The starting design is an antibody Fv modelled against a HicB family protein from Polynucleobacter, with its heavy-chain loops on the target's strands and its light-chain loops mainly along a helical surface.

Target sequence: MPQYPAKLTKDGSNILVTFRDVPEAITFGANEKEALENAVDALETGLSLYIDCGKDWPKPSTKMDCERLVFTSNKFVTIKSKLKHDRE

Starting design: VH: EVQLVQSGAEVKKPGASVKVSCKASGYTFTDAYIHWVRQAPGQGLEWIGYIIVFYGRSTYARKFQGRVTMTADTSTSTVYMELSSLRSEDTAVYYCARSDFNTPTILDYWGQGTLVTVSS VL: DVQVTQSPSSLSASVGDRVTITCRSSQSLLSSDGINYLSWYLHKPGKAPQLLIYEASNRESGVPDRFSGSGSGTDFTLTISSLQPEDFATYYCQQTKGSRFTFGQGTKVEIK

Co-folded model of the target and the binder:
Amino acid sequence: MPQYPAKLTKDGSNILVTFRDVPEAITFGANEKEALENAVDALETGLSLYIDCGKDWPKPSTKMDCERLVFTSNKFVTIKSKLKHDRE
Amino acid sequence: EVQLVQSGAEVKKPGASVKVSCKASGYTFTDAYIHWVRQAPGQGLEWIGYIIVFYGRSTYARKFQGRVTMTADTSTSTVYMELSSLRSEDTAVYYCARSDFNTPTILDYWGQGTLVTVSS
Amino acid sequence: DVQVTQSPSSLSASVGDRVTITCRSSQSLLSSDGINYLSWYLHKPGKAPQLLIYEASNRESGVPDRFSGSGSGTDFTLTISSLQPEDFATYYCQQTKGSRFTFGQGTKVEIK
């Protein structure tokens, strides 16, 4: 399962989530747990845009101390691999 | 009083681009998200995306990814939405809407709408 | 993406009727913070959409109390307790739990 580092920034009453390797993936949550849950969806949606354009996923960077690793689900990786194969 | 005032109607040819402006007043411009929503004739509302004004960062609906760009100019308190590679199905009324920075999911104030017509 | 589907697509009603519109989500909109991220909007031709209900059940300031929202998880309802002439419009639910927001297809409320 690919994992990408995410930056969680406290931002007013919310936590903003950004991915430096997947700039298309942005979300937020009212607390850390919700922000990280939303980050999985944001990452999967952002990565699917690469498949839609026939591109490989960005290479994950090494996590920095201020970051959290977020991974895609096994189901997402399996479905998207099948979709990319079918389009070839 | 919060106001969002949009630019006037546009007529474009297929393949062109359109840039719609949304000028905000009555609140701290950087303390908000600006969303764009459209309605094509005979269709429902369709969310296009938002820009986080403070960060200049945007999220777009999948359908529009690669064709839409949102920018903000803090000196004029104006957000722009540019849609490229226009097709006839892009004919719609385009709305900007704001959500407070602390409640980004709540689109509480809306612009008056901008009609964009794409015709051969 | 999370999808939401409204029912019915249209309805006709008389002034004073109780009107109920449902919205069903493809995924739960209930977050770990206990909040359901669903909003309801009213839209009339030639006017901007108007926020009615946020977080499933909270009425926006200035919205008459005949409008109420209920539900949790995947099933939500907008209720107009006594329909007024100004209430004929198209009503939209919107999910805001996902990273990308989605409107329902709309429910047109027409006066008989």

Numbering is sequential along each chain, and binder residues are marked heavy or light. Heavy Tyr33, Tyr50, Pro104 and Thr105 gather around target Phe28, while heavy Phe101 and Asn102 meet the target's turn from Asp11 to Asn14. Light Ser31, Ser99 and Arg100 contact target Glu34, Asp41 and Thr45, respectively.

Nothing here is measured in a laboratory: both the structures and the effects of substitutions are computed. Each mutant is built from, and compared with, the incumbent, the best design so far.

## Mutant 1

Light Ser32Glu shifts predicted binding downward. The CDR-L1 serine grazes target Asn31, Lys33, Glu34 and Glu37. The mutant cannot be placed reliably, but repulsion from the two target glutamates is a plausible cause.

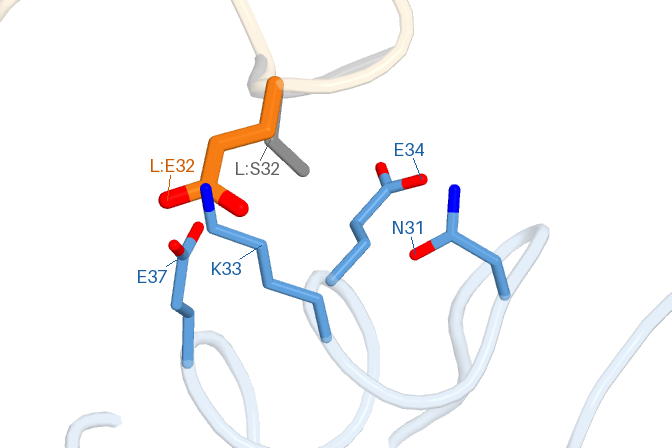
Light Ser32Glu is overlaid on the earlier pose, with the old side chain gray, the new one orange, and target Asn31, Lys33, Glu34 and Glu37 blue. These views use one predicted model apiece and draw its polar contacts as dashes; a bond that most other predictions lack is treated as absent in the text.

## Mutant 2

With light Ser32His, the binder is predicted to hold the target less tightly. Its placement is again uncertain. Histidine brings no negative charge, so size may also matter at this position.

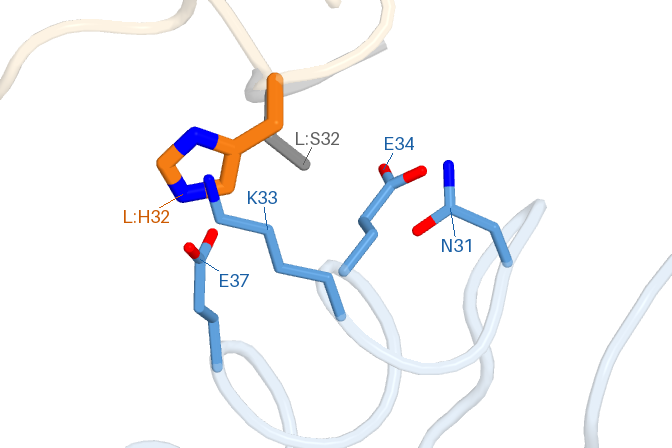
Light Ser32His is overlaid on the earlier pose beside target Lys33, Glu34 and Glu37.

## Mutant 3

In models of the complex, heavy Ile52Leu + light Arg100Tyr binds less favorably than the incumbent. The isoleucine rests on target Ile26, while the arginine lies against target Thr45 and hydrogen-bonds to the Glu24 backbone. The mutant has no dependable pose, and neither substitution can be blamed alone.

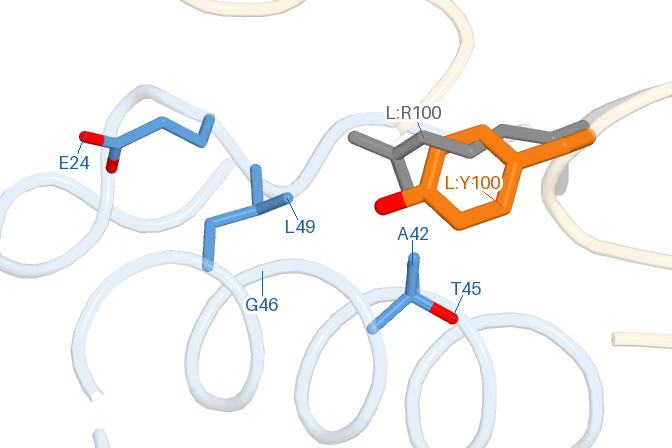
Light Arg100Tyr is overlaid on the earlier pose near target Glu24, Thr45 and Leu49.

## Mutant 4

Heavy Phe101Arg shifts predicted binding upward. In CDR-H3, the phenylalanine sets a nonpolar ring against target Asp11. Arginine forms a salt bridge there and keeps the backbone hydrogen bond to target Asn14. Giving the carboxylate a polar partner probably explains the gain, and this mutant becomes the incumbent.

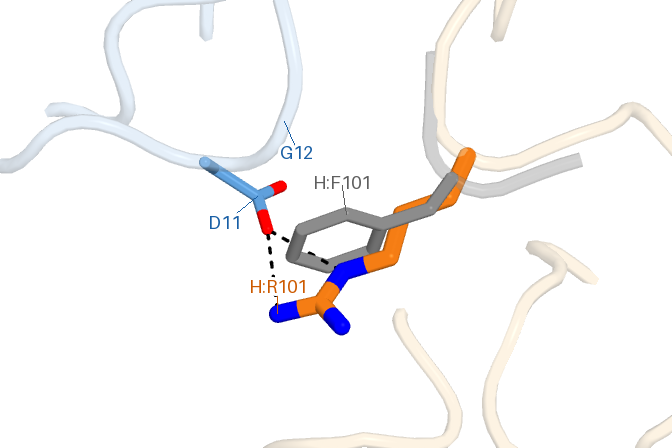
Heavy Phe101Arg is shown with target Asp11 and Gly12.

## Mutant 5

With heavy Ser58Ile + heavy Arg101Asn, the binder is expected to bind far less tightly. The serine only skims target Glu24 and Ile26, whereas the arginine pairs with Asp11. No reliable pose emerges. Short, neutral asparagine cannot keep the salt bridge, though the bulkier isoleucine may also contribute.

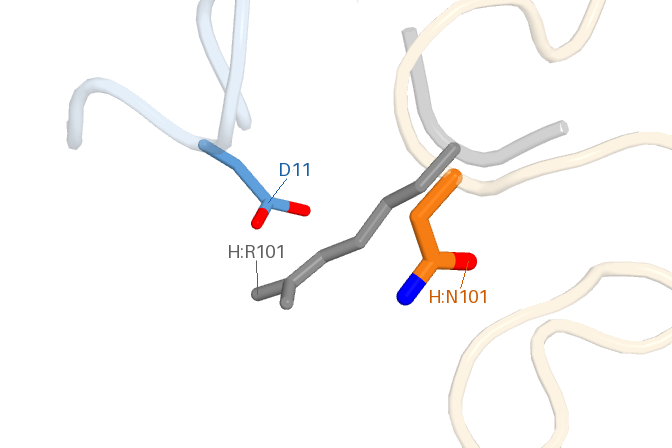
Heavy Arg101Asn appears beside target Asp11.

## Mutant 6

As modelled, light Arg100Pro binds far less favorably than the incumbent. The CDR-L3 arginine touches and hydrogen-bonds to target Thr45. Proline has no hydrogen-bond donor and restricts the backbone, so it may distort the loop, although its contacts remain uncertain.

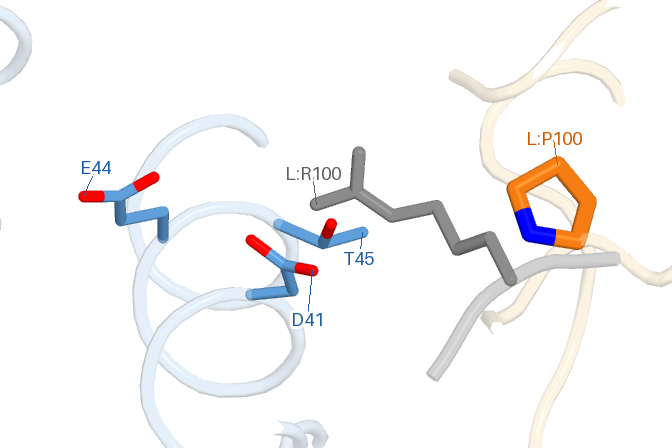
Light Arg100Pro is shown with target Asp41, Glu44 and Thr45.

## Mutant 7

For heavy Asn102Tyr, the predicted direction of binding is downward. The asparagine makes hydrogen bonds to target Ser13 and Asn14. Tyrosine instead leans on Asp11 and Gly12, and heavy Arg101 loses its own bond to Asn14. New contacts elsewhere, including a salt bridge from heavy Arg62 to target Asp41, apparently cannot replace this network.

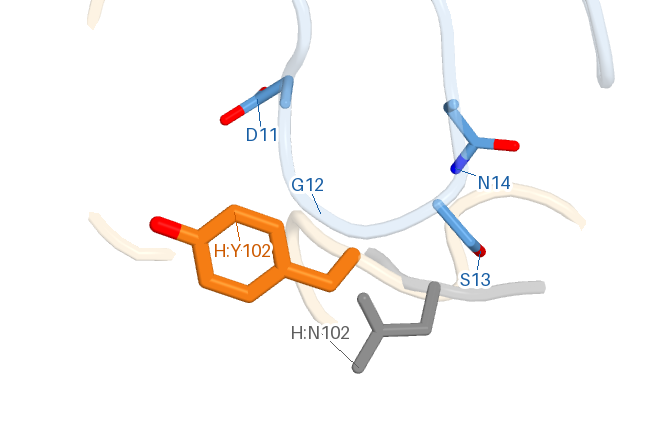
Heavy Asn102Tyr appears with target Asp11, Gly12, Ser13 and Asn14.

## Mutant 8

With heavy Tyr33Pro, the binder is predicted to hold far less tightly. The CDR-H1 tyrosine lies against target Phe28. The mutant finds no convincing placement, perhaps because proline both removes an aromatic partner and constrains the backbone.

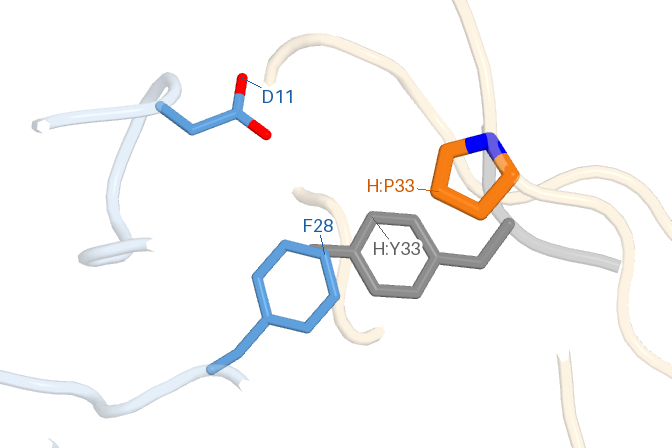
Heavy Tyr33Pro is shown with target Asp11 and Phe28.

## Mutant 9

In the computed complex, heavy Tyr55Arg + light Ser99Thr binds less favorably than the incumbent. Arginine keeps the tyrosine's contact with target Leu16. Where the serine makes only glancing contact, threonine hydrogen-bonds to target Asp41 and the Asn38 backbone and rests on Ala42. These contacts do not explain the decline.

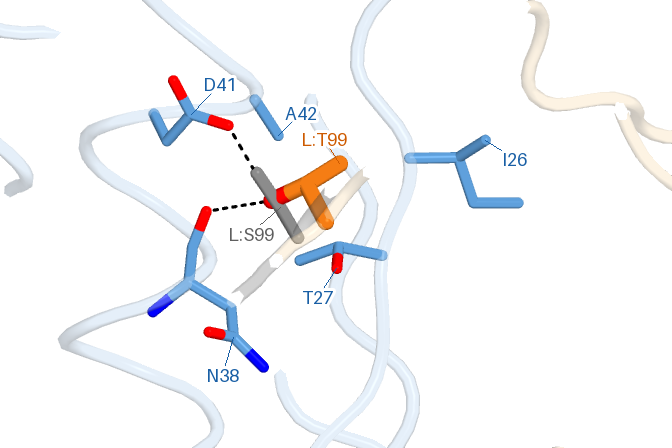
Light Ser99Thr appears with target Asn38, Asp41 and Ala42.

## Mutant 10

Light Ser31Glu sends predicted binding sharply downward. The serine hydrogen-bonds to target Glu34, which already lies near light Asp33. The mutant's pose is unresolved, but replacing a hydroxyl with a third carboxylate probably turns attraction into repulsion.

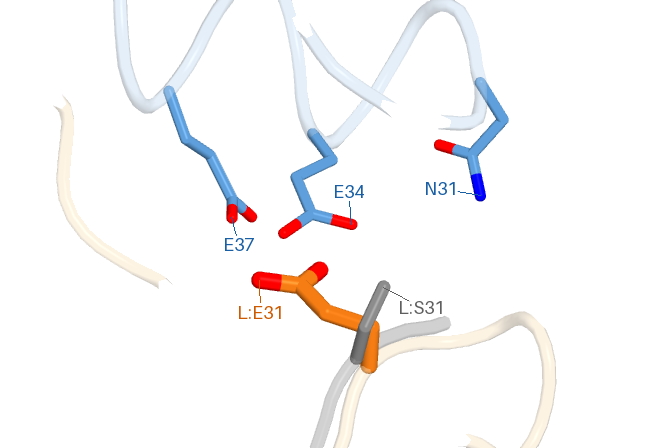
Light Ser31Glu is overlaid on the earlier pose near target Asn31, Glu34 and Glu37.

## Mutant 11

With heavy Tyr33Trp + heavy Thr103Gln, the binder is expected to bind more tightly. Tryptophan keeps the contact with target Phe28 and adds a hydrogen bond to Asp11, while glutamine, like threonine, merely brushes Asn14. Nearby packing shifts: heavy Ile52 gains target Leu16, and heavy Tyr50 leaves Phe28. The indole, offering both a ring and a donor, is a plausible cause, but its effect is not isolated. Both substitutions are carried forward.

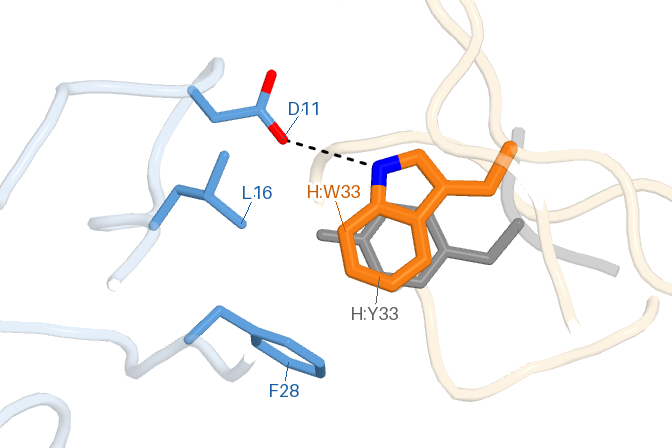
Heavy Tyr33Trp is shown with target Asp11, Leu16 and Phe28.

## Mutant 12

In models of the complex, heavy Arg101Ser binds less favorably than the incumbent. The backbone hydrogen bond to target Asn14 survives, but the Asp11 salt bridge and the packing against Asp11 and Gly12 disappear. Serine seems too short to engage this turn fully.

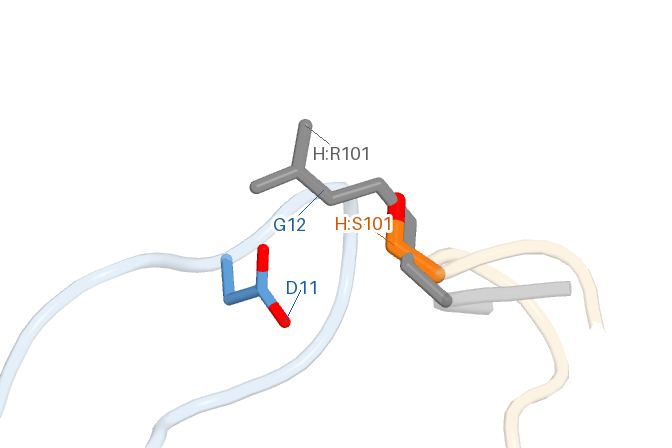
Heavy Arg101Ser appears beside target Asp11 and Gly12.

## Mutant 13

For light Arg100Phe, the predicted direction of binding is upward. Phenylalanine gives up the hydrogen bond to the target's Glu24 backbone, keeps Thr45 and reaches Leu49. This helical patch appears to reward nonpolar packing. The similar tyrosine in mutant 3 is no clean comparison, since it comes with a second substitution. Phenylalanine joins the incumbent.

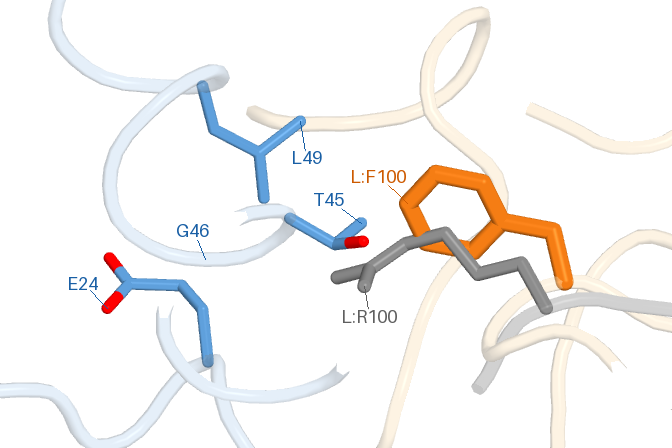
Light Arg100Phe is shown with target Glu24, Thr45 and Leu49.

## Mutant 14

With heavy Phe54Lys, the binder is predicted to hold about as tightly. The phenylalanine has no lasting target contact, and lysine scarcely reaches Asp11. Neighboring heavy Tyr55 loses contacts with target Lys10 and Asp11 at no evident cost. The position seems peripheral, and the incumbent stays.

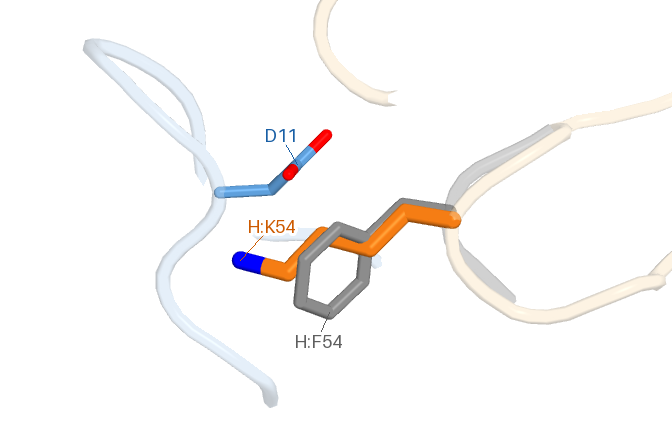
Heavy Phe54Lys appears near target Asp11.

## Mutant 15

As modelled, heavy Arg101His binds about as favorably as the incumbent. Histidine replaces the salt bridge to target Asp11 with a hydrogen bond, preserving the packing on Asp11 and Gly12 and the backbone bond to Asn14. Reach and polarity may therefore matter more than a full charge. Arginine is retained.

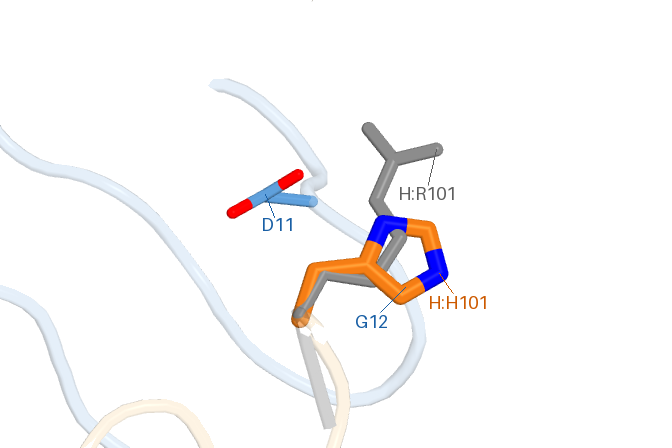
Heavy Arg101His is shown with target Asp11 and Gly12.

## Mutant 16

Heavy Thr105Asp + light Ser32Phe moves predicted binding downward. Aspartate largely loses the threonine's contact with target Phe28. Phenylalanine trades a hydrogen bond to target Glu37 for packing on Lys33, and light Ser31 loses its bond to Glu34, although other light-chain bonds form. Either a charge beside the target's ring or bulk in CDR-L1 could be responsible.

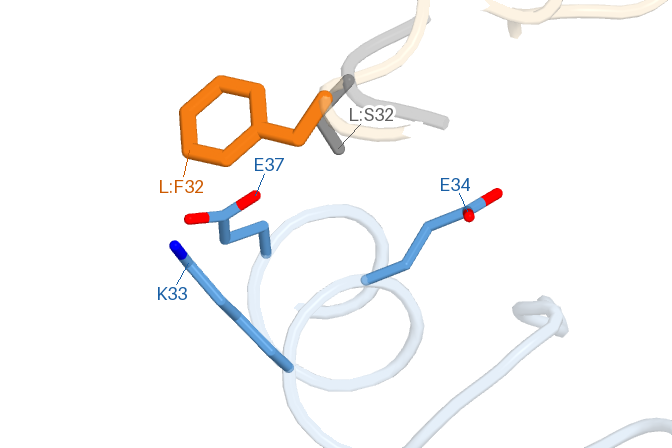
Light Ser32Phe appears with target Lys33, Glu34 and Glu37.

## Mutant 17

With heavy Asn102Ser, the binder is expected to bind less tightly. Serine keeps the backbone bond to target Asn14 but loses both hydrogen bonds to Ser13. Since the larger tyrosine also falls short, asparagine's amide seems well matched to this turn.

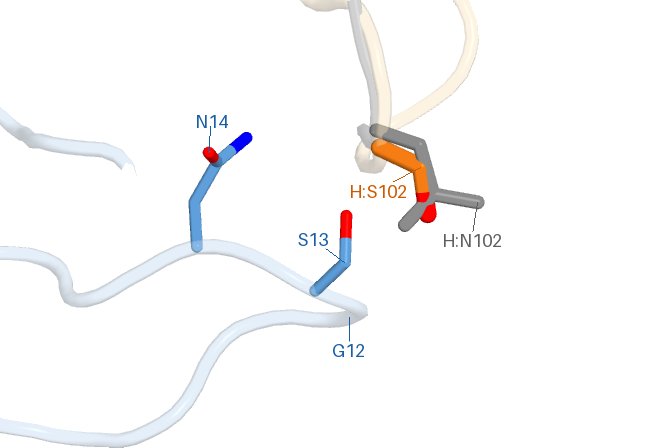
Heavy Asn102Ser is shown with target Gly12, Ser13 and Asn14.

## Mutant 18

In the computed complex, light Ser99Thr binds about as favorably as the incumbent. Threonine keeps the contact with target Thr45, adding a hydrogen bond to Asp41 and packing on Ala42 without evident benefit, so serine stays. This suggests that heavy Tyr55Arg causes the decline in mutant 9, though the backgrounds differ.

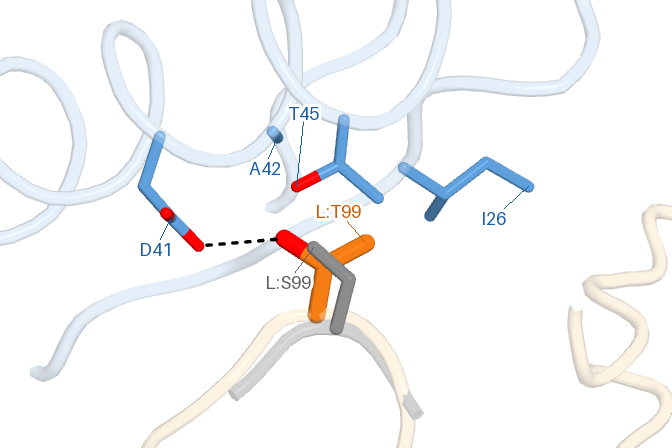
Light Ser99Thr appears with target Asp41, Ala42 and Thr45.

## The resulting design

The best design of the series carries heavy Tyr33Trp + heavy Phe101Arg + heavy Thr103Gln + light Arg100Phe. Its predicted binding is far better than that of the start, and its interface is modelled with moderate confidence.

Final design: VH: EVQLVQSGAEVKKPGASVKVSCKASGYTFTDAWIHWVRQAPGQGLEWIGYIIVFYGRSTYARKFQGRVTMTADTSTSTVYMELSSLRSEDTAVYYCARSDRNQPTILDYWGQGTLVTVSS VL: DVQVTQSPSSLSASVGDRVTITCRSSQSLLSSDGINYLSWYLHKPGKAPQLLIYEASNRESGVPDRFSGSGSGTDFTLTISSLQPEDFATYYCQQTKGSFFTFGQGTKVEIK

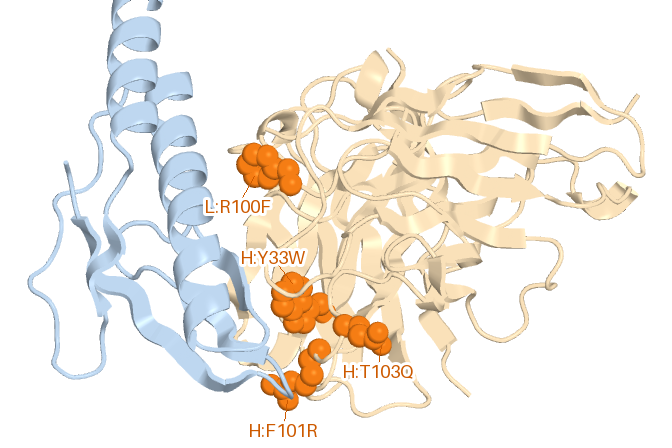
The whole final complex shows the target in pale blue, the binder in pale orange and the side chains that differ from the start as orange spheres.

At the target's turn from Asp11 to Asn14, the predictions favor polar partners of suitable reach: arginine or histidine at heavy 101 and asparagine at heavy 102. Around target Phe28 and Leu16 they favor uncharged packing, with tryptophan at heavy 33 (tested only alongside heavy Gln103) and, less certainly, tyrosine at heavy 55 and threonine at heavy 105. Along the helical surface they favor phenylalanine at light 100 against Thr45 and Leu49, and small serines at light 31 and 32 facing Glu34 and Glu37.

They disfavor acids at light 31 and 32, bulk at light 32, proline at heavy 33 or light 100, and short or purely nonpolar side chains at heavy 101.